# Substitutions in a minibinder against the protease Prp

The target was the ribosomal processing cysteine protease Prp from Bacillota.

Target sequence: MIKVSVSYRGSSILHLSITGHAMSAKRGQDLVCASVSSIATGALNALDRMVSKACDLTLVKGEDALIEIKVLENGNHDVQIILQTVLAQLETIENQYSKYIHIAKQEV

Starting binder: SRSRVARLVIEEARRQVEEARKTGKPNRLMLMFLRNILEMQLADLERNGGSPEDKEAIEEAKEAIREIEEALS

Modelled complex:
């Protein structure tokens, strides 16, 4: 299952991470993996090319590799547009494939 | 530089391959996830990159993909 964690302050995303734990061979997992990796690649590239100093882009150590995006410039509108778009894309996938992806949201 | 994202992913891919070797239990979902990202980054670097840094990242990405595929095989 792919897990997405989103941390908010008000309407602003401050942190987004994507992690995964392997499930038994299931057809939908490969589809979700390909879709999420495409969205994540576009997000990382967009953030790096357009707002490179506004976010910290890291990969966290562990058996479950994850992409971590930490917002550094609170109030950066371009960062919020990119991250809200990424979240909308991930939610679109979750709506159809909730067995293979889950989005957890929390206020901080 | 077009290679910064690729380098972050290469580092994680190699760490995951090494973990799989040590434990004998590859995280197949995450290895496939990282391979997909690396393949997309490689295509971008080959089409749009041109710096020596980008060319070096191309070779490192190819090697990391091969290592992932060995771990998945």
């Amino acid at each position: 299952m792919i897990k997405v964690s989103v941390s908010y302050r008000g309407s602003s995303i401050l942190h987004l991470s994507i992690t995964g734990h392997a499930m038994s061979a299931k057809r939908g997992q490969d589809l979700v993996c390909a879709s999420v990796s495409s969205i994540a690649t576009g997000a990382l590239n967009a953030l790096d090319r357009m707002v490179s100093k506004a976010c910290d882009l890291t990969l966290v150590k562990g058996e479950d590799a994850l992409i971590e995006i930490k917002v550094l410039e609170n109030g950066n509108h371009d960062v919020q547009i990119i991250l809200q778009t990424v979240l909308a894309q991930l939610e679109t996938i979750e709506n159809q494939y909730s067995k293979y992806i889950h989005i957890a949201k929390q206020e901080v | 530089s077009r290679s910064r994202v690729a380098r972050l992913v290469i580092e994680e891919a190699r760490r995951q391959v090494e973990e799989a070797r040590k434990t004998g239990k590859p995280n197949r979902l995450m290895l496939m996830f990282l391979r997909n990202i690396l393949e997309m980054q490689l295509a971008d670097l080959e089409r749009n990159g041109g710096s020596p840094e980008d060319k070096e990242a191309i070779e490192e990405a190819k090697e990391a993909i091969r290592e992932i595929e060995e771990a998945l095989s």

All structures and outcomes below were computed, and none was measured in an experiment.

## R to H at position 15, M to W at position 32

The first mutant was predicted to weaken binding relative to the starting design. Binder R15 had rested against target K61 and hydrogen-bonded to the G62 backbone, whereas the shorter H15 made no lasting contact. Binder W32 only grazed target D30, where M32 had packed. Either loss could have mattered.

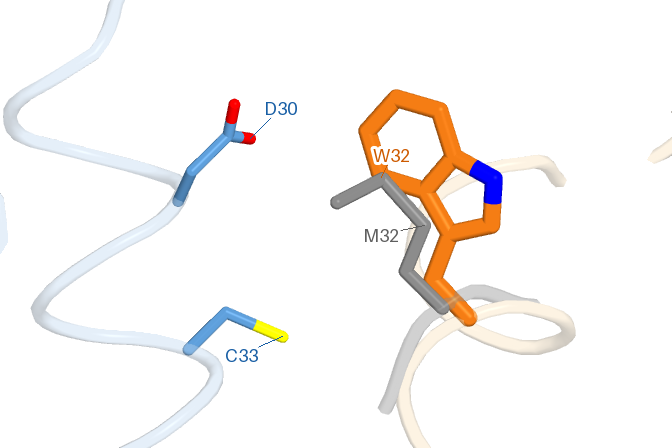
M to W at position 32, old side chain gray and new orange, with target D30 and C33 in blue. Here and below, any dashes link polar atoms that lie close in one sampled model; the text counts only contacts that most of the models share.

## R to M at position 2

Methionine here weakened predicted binding. It removed a positive charge close to target R49, which might have been expected to help, while binder M30 lost contact with target D64. The contacts offered no clear explanation.

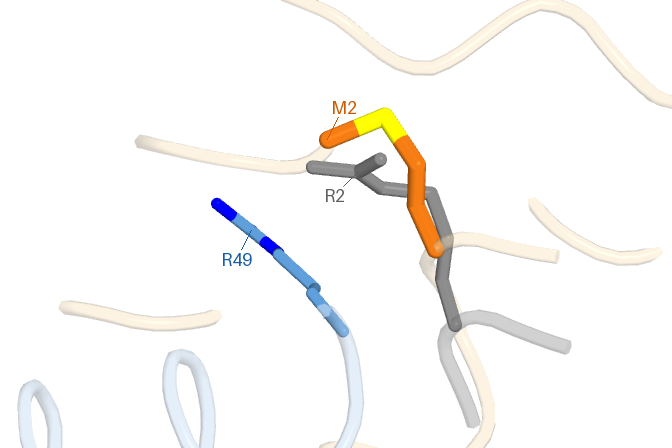
R to M at position 2, beside target R49.

## F to E at position 33, D to Q at position 44

This pair was predicted to weaken binding greatly. On the binder's second helix, F33 had packed against target C33, V36, S37 and I67, and binder D44 had formed a salt bridge with target R49. The mutant could not be placed reliably, and the two effects could not be separated.

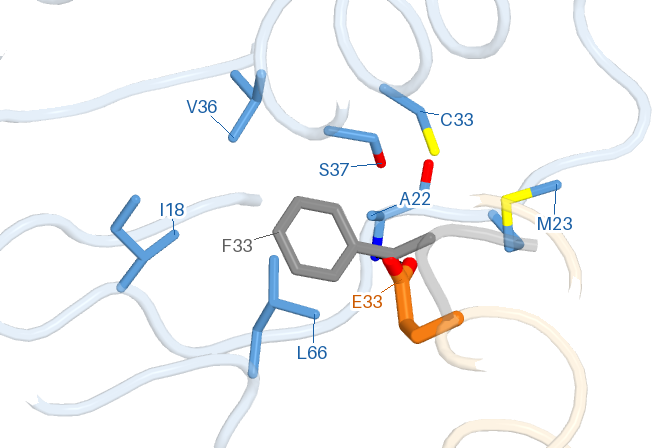
F to E at position 33, near target C33, V36, S37 and L66.

## N to D at position 27, Q to F at position 41

Modelled binding weakened with these substitutions. In the binder's loop, N27 had hydrogen-bonded to the backbone of target G20 and E63; D27 bonded to target H21 instead. Binder F41 lay against target T41 and N45 but lost glutamine's hydrogen bond to N45. The new packing may not have repaid the lost bonds.

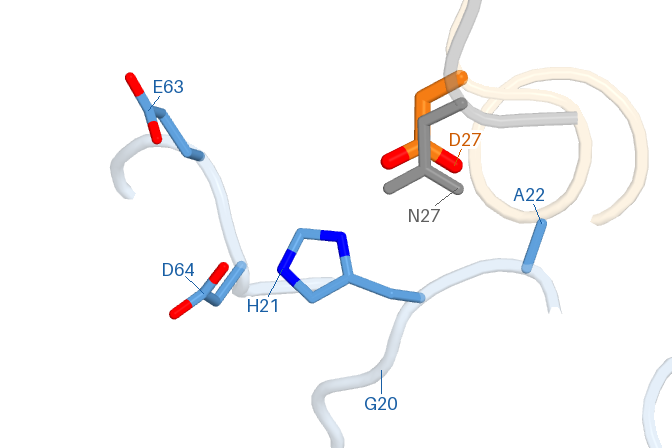
N to D at position 27, with target G20, H21 and E63.

## F to D at position 33

Aspartate alone was predicted to weaken binding. The ring that had met target V36 and I67 was gone, and the binder's placement became uncertain. A short, charged side chain probably suited this largely nonpolar patch poorly, since burying a carboxylate strips away its water.

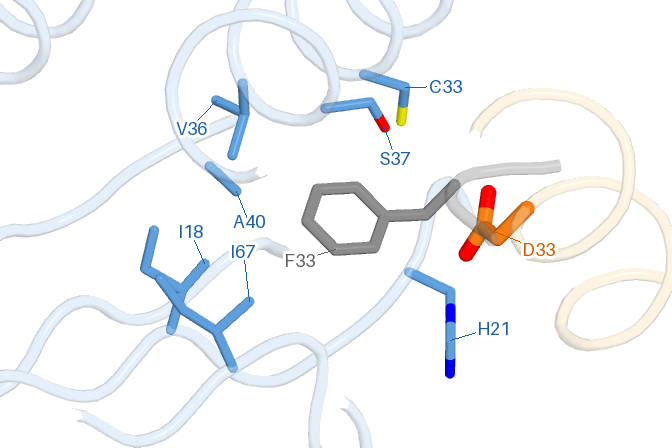
F to D at position 33, among target C33, V36, S37 and I67.

## Q to N at position 16, N to S at position 36

Shortening both side chains weakened predicted binding. Binder Q16 had touched target A65 and hydrogen-bonded to the G62 backbone, while binder N36 had bonded to target S37. Reduced reach was a possible cause, but no dependable complex emerged to show it.

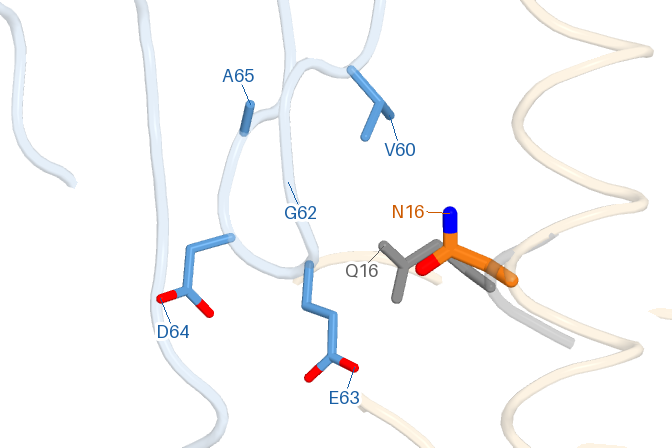
Q to N at position 16, near target V60, G62 and A65.

## N to S at position 27

Serine left predicted binding about the same. It only brushed target A22 and gave up asparagine's bonds to the backbone of target G20 and E63, suggesting that those bonds contributed little. The starting design remained the current lead.

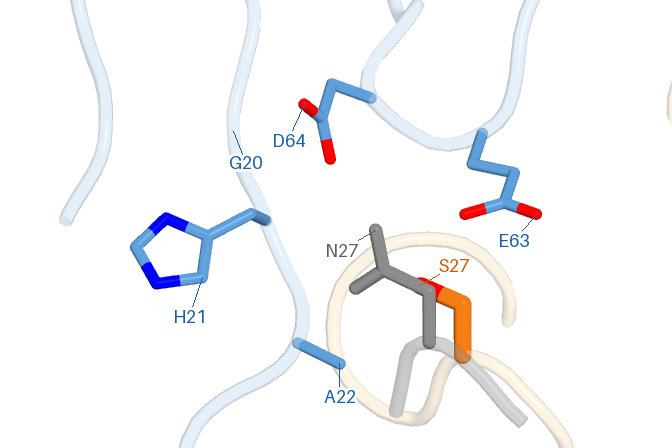
N to S at position 27, with target G20, A22 and E63.

## M to Q at position 30

This substitution was predicted to strengthen binding greatly. Binder M30 had packed against target G20, D64 and A65. Q30 instead met target V60 and hydrogen-bonded to the backbone of G62 and A65. Its amide probably satisfied polar groups in this target loop that methionine could not. The mutant became the current lead, and Q30 was carried forward.

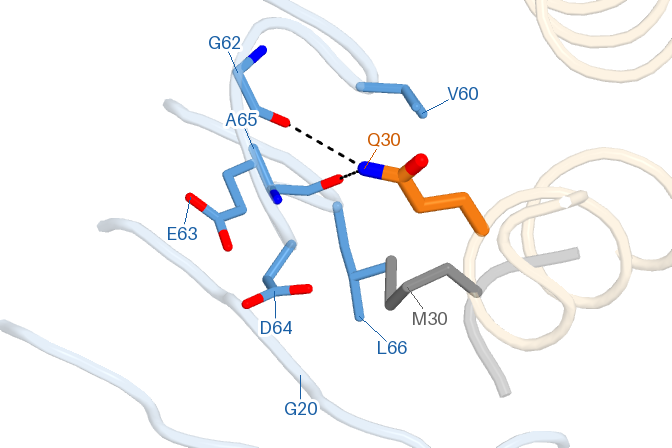
M to Q at position 30, beside target V60, G62 and A65.

## F to G at position 33

Against the new lead, glycine sharply weakened predicted binding. Binder F33 had contacted target V36, S37, A40, L66 and I67, and without it no reliable arrangement was found. Glycine removed the side chain entirely and may also have loosened the helix.

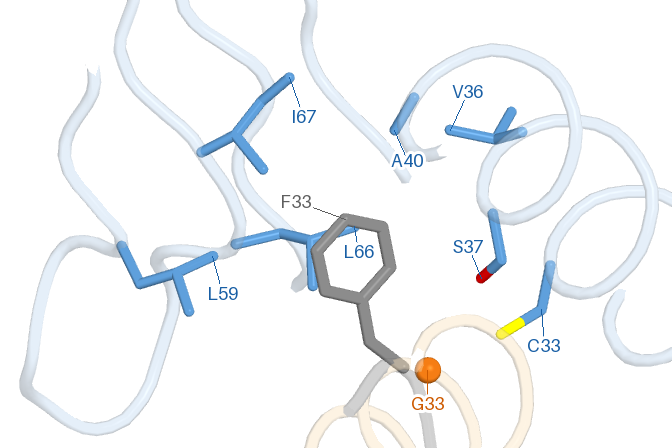
F to G at position 33, with target V36, A40, L66 and I67.

## E to F at position 12, M to Q at position 40

Together these were predicted to weaken binding severely. Binder E12 had lain against target L59 and V60, and binder M40 against S37, S38 and T41 on a target helix. The mutant's position was uncertain, so neither the added bulk nor the added polarity could be singled out.

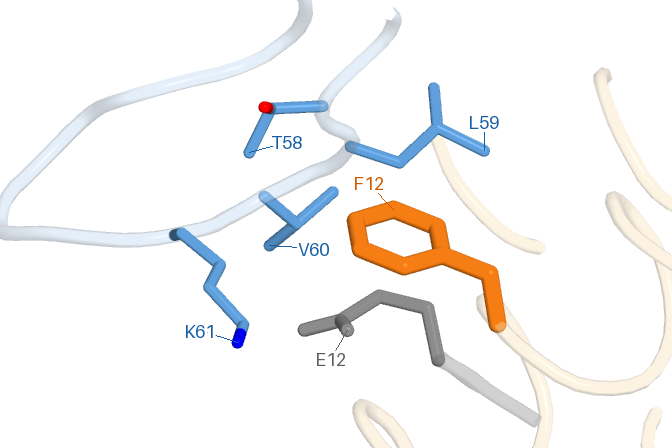
E to F at position 12, laid onto the earlier design's pose, with target L59, V60 and K61.

## L to I at position 29

Predicted binding was essentially unchanged, and isoleucine was not kept. Binder L29 had contacted target G20, H21, C33 and L66; I29 contacted target I2, G20 and Q29. One set of packing contacts apparently stood in for the other.

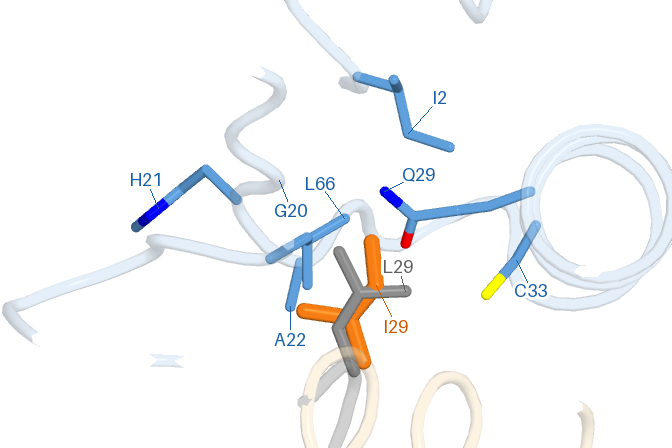
L to I at position 29, among target I2, G20, H21, Q29 and C33.

## L to G at position 8, L to A at position 29

Trimming both leucines greatly weakened modelled binding. Binder L8 had packed against target L59, and binder L29 against the patch around target G20 and C33. No trustworthy complex resulted. Lost nonpolar surface and a glycine within the first helix were both plausible causes.

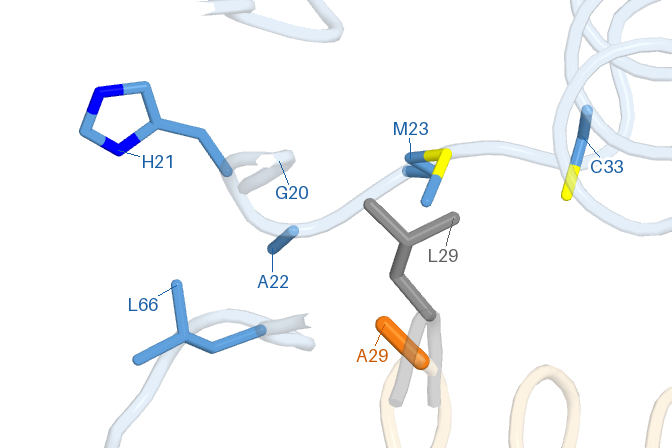
L to A at position 29, near target G20, H21, C33 and L66.

## L to D at position 29

This mutant was predicted to weaken binding. Binder D29 touched and hydrogen-bonded to target H21, but lost leucine's contacts with target G20, C33 and L66. Given that isoleucine was tolerated, the site appeared to favor nonpolar bulk over this hydrogen bond.

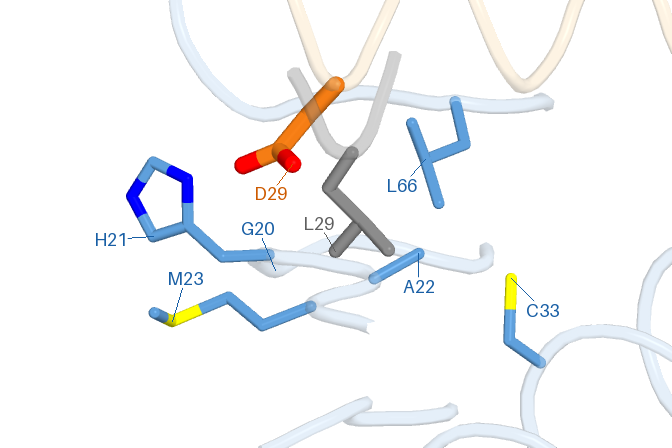
L to D at position 29, with target G20, H21, C33 and L66.

## R to K at position 4

Lysine made little difference to predicted binding and was not adopted. Binder K4 still lay against target D48 but lacked arginine's salt bridge. That bridge seemed dispensable, at least while the packing and positive charge remained.

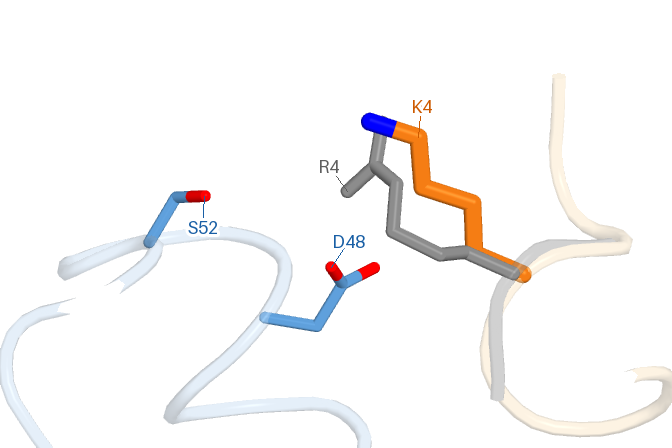
R to K at position 4, beside target D48 and S52.

## N to H at position 36

Histidine was predicted to weaken binding. Binder H36 kept the hydrogen bond to target S37 and added contact with target A34. Elsewhere, however, binder Q16 and Q30 lost target V60, and binder L29 lost target L66. The larger ring may have shifted the binder at their expense.

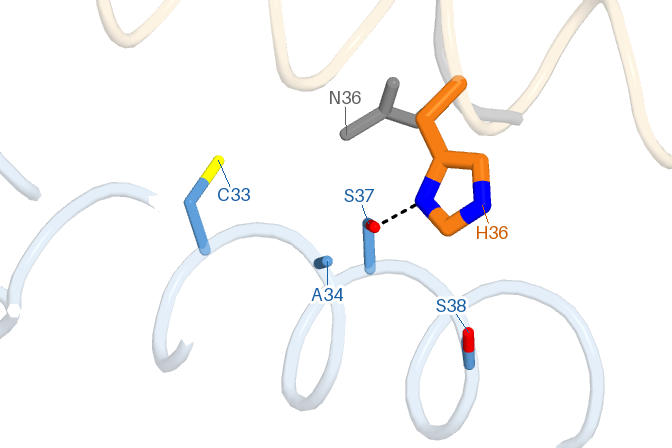
N to H at position 36, near target A34 and S37.

## V to A at position 5

Computed binding weakened with alanine. Binder V5 had packed against target L44 and D48, whereas A5 held no stable contact. The salt bridge from binder R4 also disappeared, as did contacts from binder L8 and V9 to target L59, so valine probably helped seat the first helix.

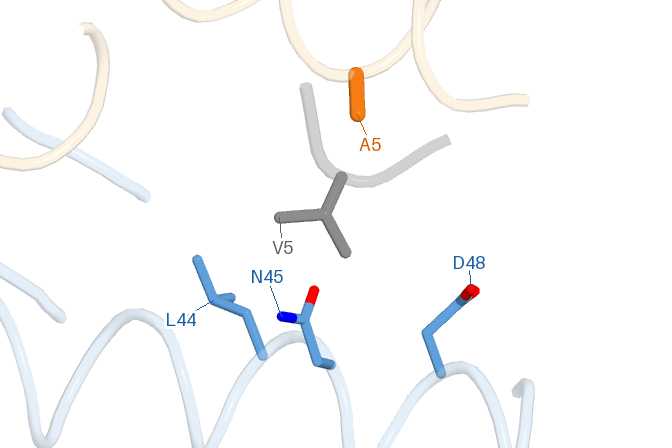
V to A at position 5, with target L44, N45 and D48.

## V to A at position 9, Q to E at position 41

This pair was predicted to strengthen binding. Binder A9 only skimmed target L59, where valine had packed. Binder E41 kept the hydrogen bond to target N45 and added contact with target T41, while binder V5 moved from target D48 to N45. Neither substitution was tested alone, and both were carried forward in the current lead.

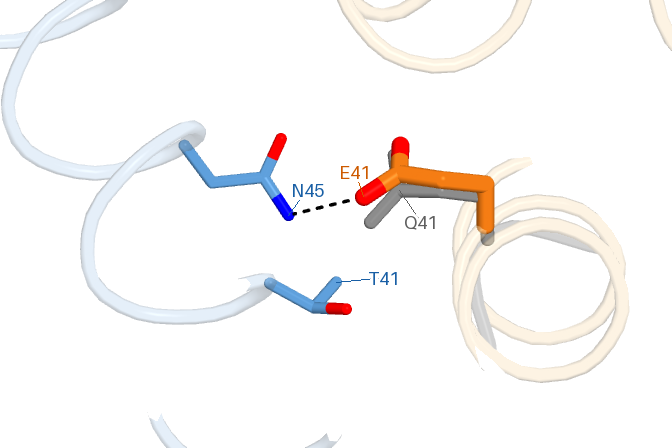
Q to E at position 41, beside target T41 and N45.

## E to K at position 12, F to Q at position 33

Predicted binding was far weaker for this mutant, which could not be positioned with confidence. Binder E12 had contacted target L59, V60 and K61, so lysine may have been repelled by K61. Glutamine also replaced the ring that had covered target C33, V36, S37, L66 and I67. Either substitution could have been responsible.

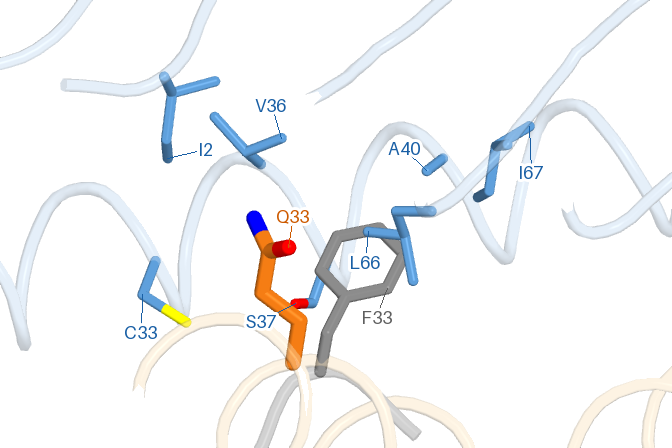
F to Q at position 33, among target C33, V36, L66 and I67.

## The final design and what Prp favored

The best design carried V to A at position 9, M to Q at position 30 and Q to E at position 41. It was predicted to bind far more strongly than the start, with a confidently modelled interface.

Final binder: SRSRVARLAIEEARRQVEEARKTGKPNRLQLMFLRNILEMELADLERNGGSPEDKEAIEEAKEAIREIEEALS

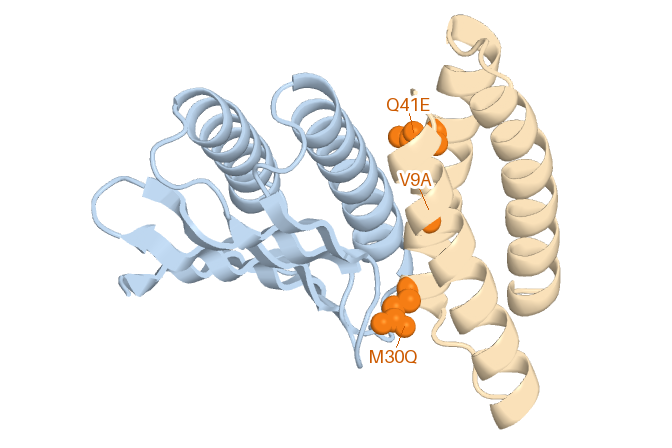
The whole final complex, target pale blue and binder pale orange, with side chains that differ from the start as orange spheres.

The predictions favored a nonpolar center on the binder's second helix: phenylalanine at position 33 against target V36, L66 and I67, and leucine or isoleucine at position 29. Beside it they favored glutamine at position 30, bonding to the backbone of the target's loop, and on the first helix, valine at position 5 against target L44.

Binder N36, M40, E41 and D44 lined the target helix from S37 to R49, supplying hydrogen bonds, packing and a salt bridge, while binder E12 and Q16 met target V60. Of these, only position 36 was changed alone, so the other preferences were less certain.

Serine at binder position 27 and lysine at position 4 were tolerated. The predictions disfavored aspartate at position 29, histidine at position 36, alanine at position 5, and every mutant that exchanged F33 for glycine or a polar or charged residue.